Mutating a minibinder against a serine hydrolase

The target was a serine hydrolase family protein from Enterobacterales.

Target sequence: MASKRLFIVHGFMAGPDHHWFGWLKKEAELLGMTVHIPAMPDPMAPDETAWLSALQAAVGEPDGDTWFVGHSLGCITILRYLNQQPPGRPAGGVIMVSGFSDAVPALPELEPFTRAPLDAAQLIRHIPQRIVVASLNDEIVPPALTLRLSQQLNAPFYGLPESGHFLDRDGFSELPLVAGLLRRLTAG

Starting binder: MSFLEELRERFAVFLDRFFLIHGSDLLSPINWRRFEEYFPRFLERFLRKWRERLRSGGGSPFR

Computed backbone of the complex, before any changes:
């Protein structure tokens, strides 16, 4: 009955029409979802407070029909947004592509996003479907950091070989694994 | 720090980050399109921050 919403949250130095985001939007629309790809403010110099405010404005309150797909910095932005929600407001699920909750050595300017610890127990209660996807040769976000995130969230981990950082320059204008996961998880 | 020294330093960081995410071959049409998207944003941001420093009066070579 109720239409499901999907929010695709891009990362550092990116935008709504980059990489595989537009492709995933079309795929999710074929599943009957209403899809939003909010433009995060100043993606070349991200500010955590500004990104959280932008996501809050785009989503409002989450519910069981509210789904998220994050890429890189977008993942921790989603998690912090959901961590701030009051009790009794679960999301439907979150798919986290090349996510992290620890400082990324290659991008020290992103450290403020990971400074405060996540309340993992609250996130597990509020996000029934949690999936982590990593590229095993990621040179920007080491896959060990993404594996650590999956362990914190007690989430299934999908490690793909030779996928870089899932950028268009890595050959990713599409990302069929994520579309397939969305289809399976939202069918129920 | 002078305007040119600051610009050089900031632009070097911008290029490093841009090449890390989007790639360094600017003869590639995809990479060039991305550069045309981001360079004006970098410059606008740099000029805005420089202008803010002028108004504060601290250390500016244009005092």
């Amino acid at each position: 009955m109720a239409s499901k919403r999907l929010f695709i949250v891009h990362g550092f130095m990116a935008g709504p029409d980059h990489h595989w985001f537009g492709w995933l939007k079309k795929e999710a629309e074929l599943l009957g979802m209403t899809v939003h790809i909010p433009a995060m403010p100043d993606p070349m110099a991200p500010d955590e407070t500004a990104w959280l405010s932008a996501l809050q404005a785009a989503v409002g309150e989450p519910d069981g029909d509210t789904w998220f797909v994050g890429h890189s910095l977008g993942c921790i932005t989603i998690l912090r947004y959901l961590n701030q929600q009051p009790p009794g407001r679960p999301a439907g699920g979150v798919i986290m592509v090349s996510g992290f909750s620890d400082a990324v050595p290659a991008l020290p300017e992103l450290e403020p996003f990971t400074r405060a610890p996540l309340d993992a127990a609250q996130l597990i209660r509020h996000i029934p479907q949690r999936i982590v996807v990593a590229s095993l040769n990621d040179e920007i976000v080491p896959p060990a950091l993404t594996l650590r995130l999956s362990q914190q969230l007690n989430a299934p981990f999908y490690g793909l070989p030779e996928s870089g950082h899932f950028l268009d320059r890595d050959g990713f204008s599409e990302l069929p694994l994520v579309a397939g996961l969305l289809r399976r998880l939202t069918a129920g | 720090m002078s305007f040119l020294e600051e610009l050089r330093e900031r632009f070097a960081v911008f290029l490093d980050r841009f090449f890390l995410i989007h790639g360094s071959d600017l003869l590639s049409p995809i990479n060039w399109r991305r550069f045309e998207e981001y360079f004006p944003r970098f410059l606008e941001r740099f000029l805005r921050k420089w202008r803010e420093r002028l108004r504060s009066g601290g250390g500016s070579p244009f005092r």

Every structure and outcome here was predicted computationally rather than measured.

1. R17→P/H22→Y/Y38→A was predicted to bind far more loosely than its parent, the starting binder. In helix 1, R17 had formed a salt bridge with target E109 and H22 a hydrogen bond to the target's M13 backbone, while Y38 in helix 2 lay against target M13, H18 and M44. The candidate could not be placed reliably, perhaps partly because proline disrupts helices.

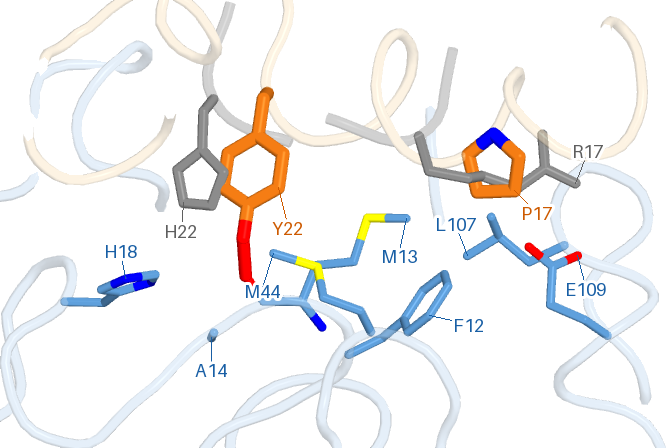
R17→P/H22→Y, with old side chains gray, new ones orange, and target residues including M13, H18 and E109 blue. In every panel, a dashed line is a polar contact in that particular model; the text follows the consensus of the predictions, so the two can differ.

2. F14→N/R17→Q/E37→A greatly destabilized the modelled complex. The mutations removed a ring resting on target M44, the charge paired with target E109, and a hydrogen bond from helix 2 to target H18. No trustworthy structure emerged to show which loss mattered.

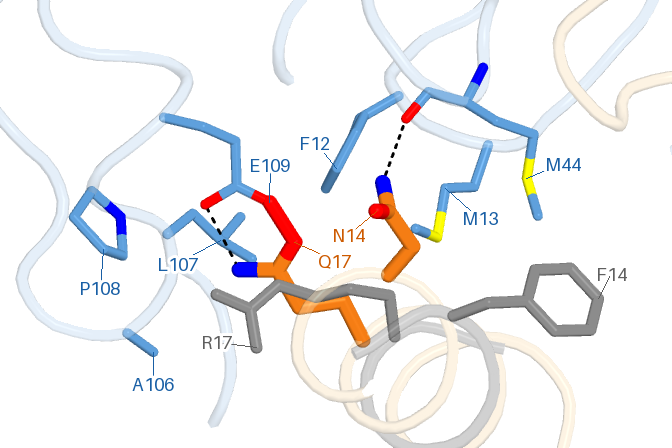
R17→Q/F14→N beside target F12, M44 and E109.

3. F14→Y/R34→Y left the predicted binding advantage with the parent. Y14 touched target M13 as well as M44, while Y34 in helix 2 stayed against target H18 but lacked arginine's salt bridge to target D168. That bridge alone may not explain the decline, since position 14 also acquired a polar hydroxyl.

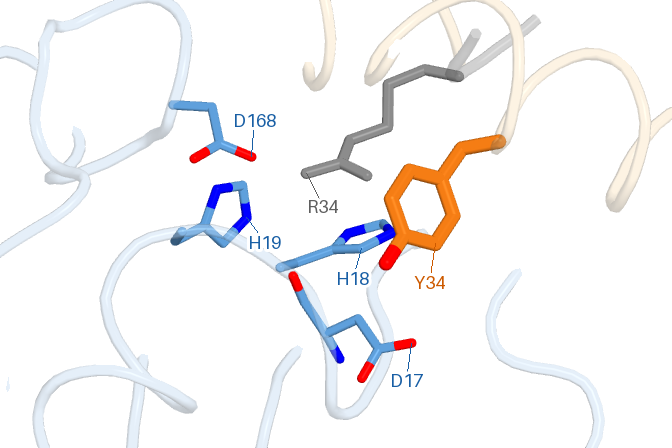
R34→Y near target H18 and D168.

4. I21→F/Y38→A was predicted to bind more tightly and became the parent. In helix 1, F21 gave up a backbone hydrogen bond to target R169 but reached beyond target F12 and M13 to L107, I140 and L167. A38 kept only its contact with target M44, which binder F14 no longer touched. The larger ring plausibly filled this hydrophobic patch well enough to outweigh the losses, though neither mutation was tested alone.

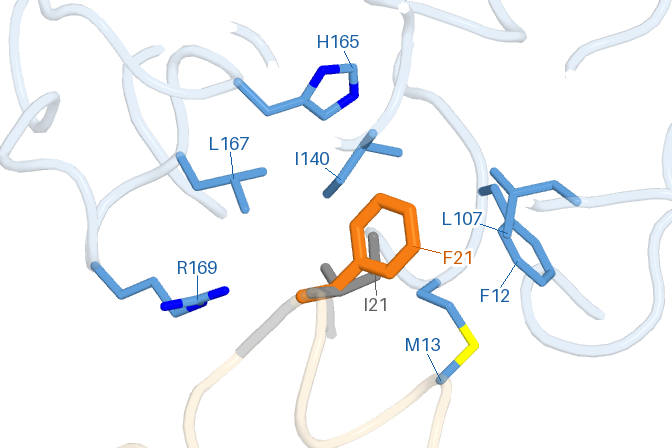
I21→F among target F12, M13, L107, I140 and L167.

5. R17→W/F21→V/H22→Q severely destabilized the predicted complex, leaving the binder's placement uncertain. Tryptophan could not replace the charge facing target E109, and valine was probably too small to span the hydrophobic patch. Glutamine may also have missed histidine's hydrogen bond to the target's M13 backbone.

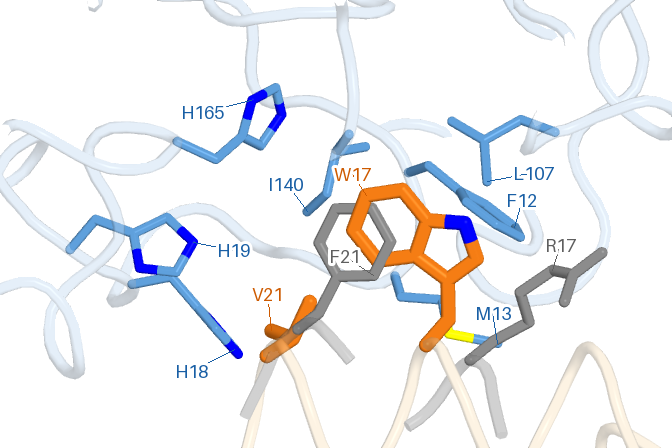
R17→W/F21→V with target F12, M13, L107 and I140.

6. With L20→H/R34→P, computed binding strongly favored the parent. L20 in helix 1 had leaned on target I140, and R34 had paired with target D168. No dependable arrangement was found, possibly because histidine suited that greasy contact poorly or proline distorted helix 2.

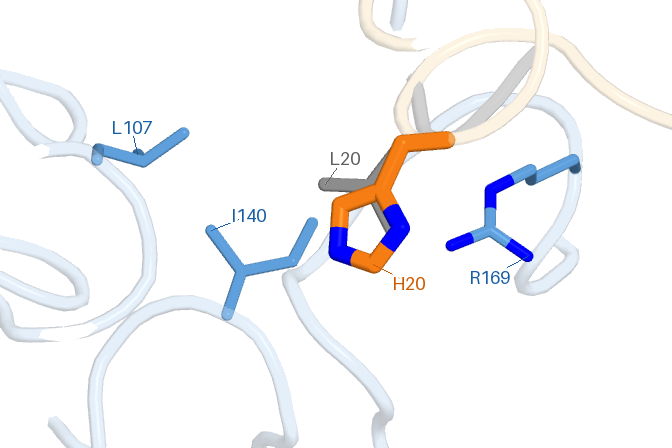
L20→H near target L107, I140 and R169.

7. L20→E/G23→N/R45→A was expected to bind much more loosely than the parent. E20 retained the contact with target I140 and the backbone hydrogen bond to target R169, which loop position 23 still only grazed. Shortening binder R45 in helix 2 lost its contact with target A45, although binder R48 gained a salt bridge to target D42. These contacts did not explain so large a drop, but placing a charge against isoleucine may have been costly.

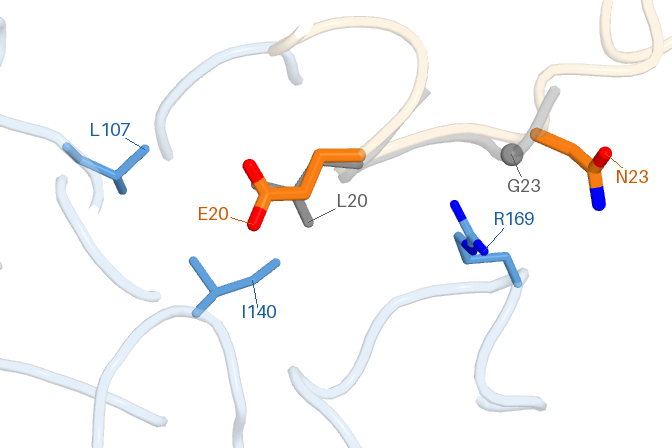
L20→E/G23→N beside target I140 and R169.

8. R17→K/F21→I sharply destabilized the computed complex. K17 preserved the salt bridge with target E109 but lost touch with target M13 and L107, while I21 nestled only against target M13 and regained the backbone hydrogen bond to target R169. Keeping the charge apparently could not compensate for reduced hydrophobic coverage.

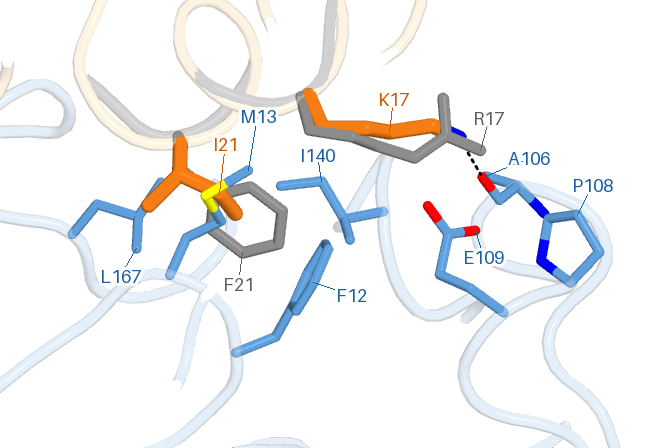
R17→K/F21→I with target F12, M13, E109 and I140.

9. F19→D/H22→M/G23→W gave the parent a wide lead in predicted binding and yielded no reliable complex. F19 and G23 had merely brushed target R169. Methionine lacked histidine's ability to donate a side-chain hydrogen bond to the target's M13 backbone, and replacing flexible glycine with tryptophan may have strained the binder's loop.

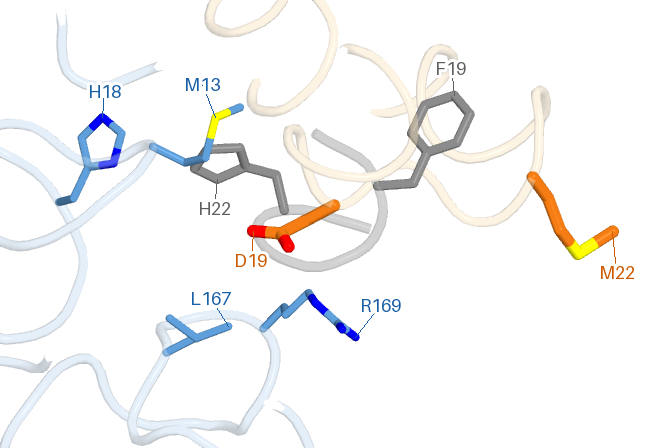
H22→M/F19→D, overlaid on the parent's pose, near target M13, H18 and R169.

10. F21→L/R41→N/F42→Y was modelled as a far looser binder than the parent. L21 still reached target M13 and I140, but not F12, L107 or L167. In helix 2, position 41 let go of target M44 as Y42 picked it up. The shrunken footprint at 21 suggested that leucine, though hydrophobic, was a poor substitute for a broad ring.

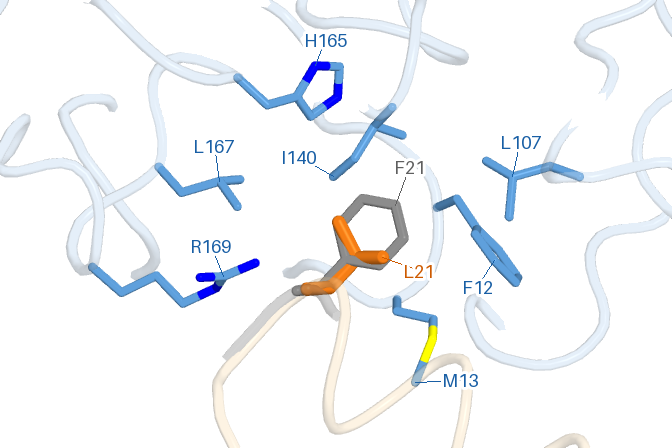
F21→L among target F12, M13, L107, I140 and L167.

11. R34→A/R41→Q/R45→Y stabilized the predicted complex, and this candidate became the parent. Y45 spread across target D42, M44 and A45, where arginine had met only the alanine, and position 41 shifted from target M44 to P43. Binder F14 gained target M13 and M44, and binder R17 hydrogen-bonded to the target's A106 backbone. Broader packing may have driven the shared gain, which came despite A34 abandoning target H18 and D168.

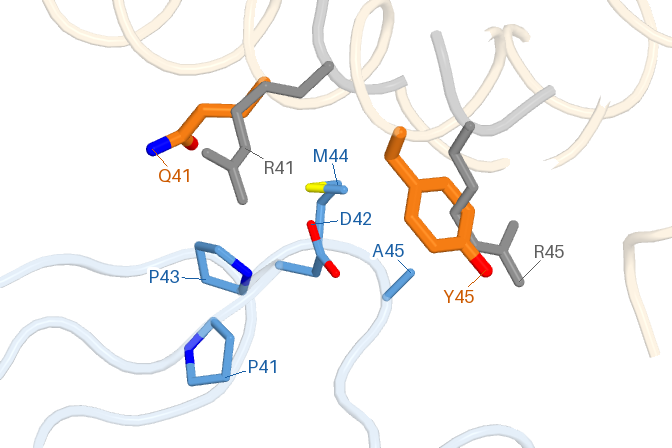
R45→Y/R41→Q beside target D42, P43, M44 and A45.

12. For H22→Y/L47→E, the computed binding advantage lay heavily with the parent. Y22 kept the hydrogen bond to the target's M13 backbone and added one to target H18, but binder R17, F21 and E37 lost their links to target A106, H165 and H18, respectively. The bulkier ring may have nudged the binder aside. Position 47 stayed off the interface, though a charge there could have unsettled helix 2.

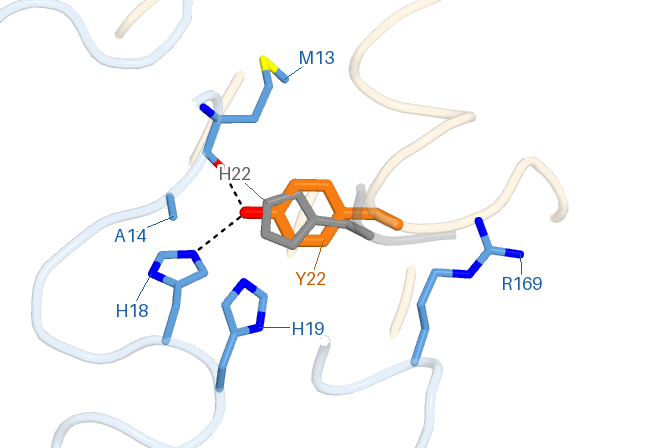
H22→Y near target M13, A14 and H18.

13. R8→E/R17→P/H22→Y was predicted to bind much more loosely than the parent, with no credible bound structure. R8 in helix 1 had made no lasting target contact. Proline, however, removed an arginine that engaged target F12, M13, A106, L107 and E109, and probably disturbed the helix too.

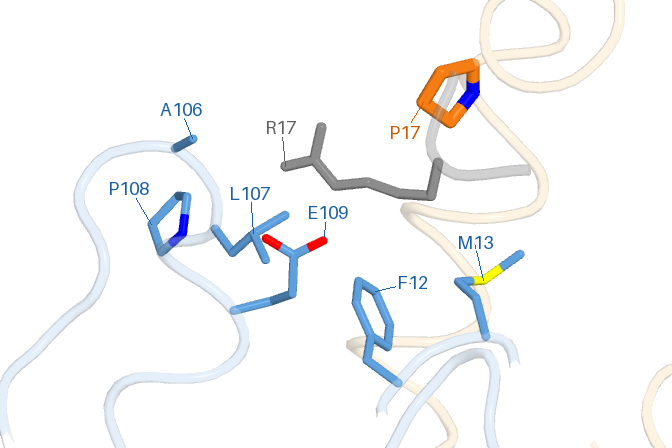
R17→P, superimposed on the parent's pose, with target F12, A106, L107 and E109.

14. R8→E/F19→K/I30→A left the modelled complex about as stable as before, so the parent was retained. Before and after, position 8 and helix 2 position 30 had no persistent target partner, and position 19 only skimmed target R169. That peripheral placement probably explained the tolerance.

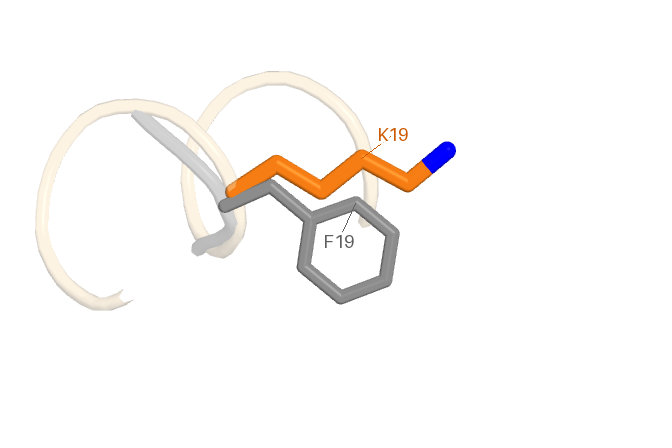
F19→K, with no target residue close enough to draw.

15. F11→Y/H22→Y/W32→R tipped predicted binding far in the parent's favor. Y22 still hydrogen-bonded to the target's M13 backbone and traded packing against target H18 for a hydrogen bond, while binder R17 again lost its bond to target A106. Positions 11 and 32, in helices 1 and 2, stayed off the interface, so any harm there presumably came through the binder's fold.

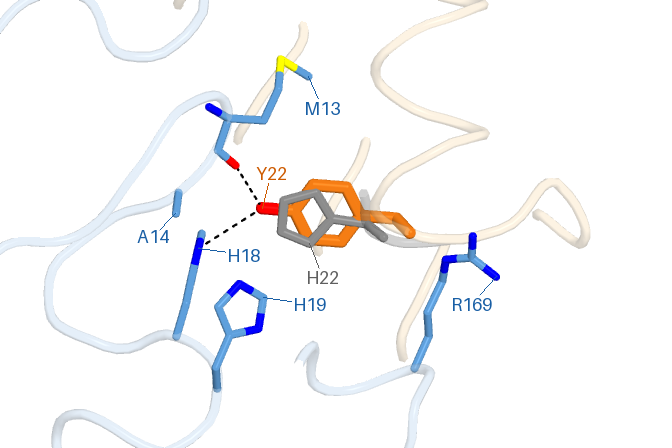
H22→Y beside target M13, H18 and H19.

The best design by predicted binding was candidate 11, which carried I21→F/R34→A/Y38→A/R41→Q/R45→Y and had a confidently modelled interface.

Final binder: MSFLEELRERFAVFLDRFFLFHGSDLLSPINWRAFEEAFPQFLEYFLRKWRERLRSGGGSPFR

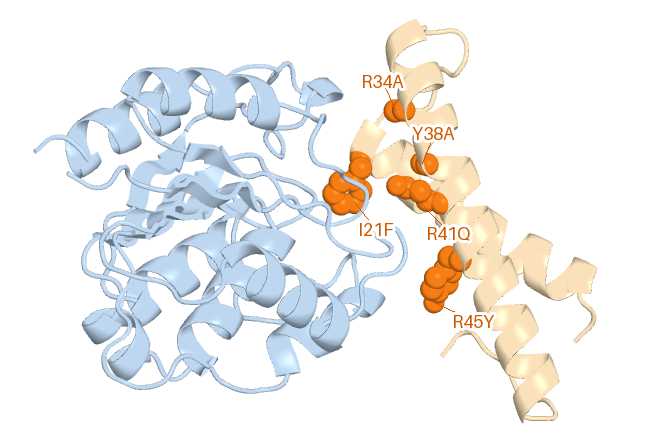
The final complex, with the target pale blue, the binder pale orange and side chains changed from the start as orange spheres.

The predictions favored a binder whose helix 1 covered the target's hydrophobic loops. That meant phenylalanine at binder position 21, nonpolar support at 14, 18 and 20, arginine at 17 for both packing and a salt bridge to target E109, and histidine at 22 for the target's M13 backbone. On helix 2, they favored Y45 and Q41 against the target's D42–A45 loop, with binder E37 bonded to target H18 and binder R48 paired with target D42. Alanine sufficed at binder positions 34 and 38.

Because mutations always came in groups, the warnings were tentative. The predictions disfavored binders with helical prolines, smaller aliphatic residues at 21, polar or charged residues at 20, or any of the replacements tried for R17 and H22.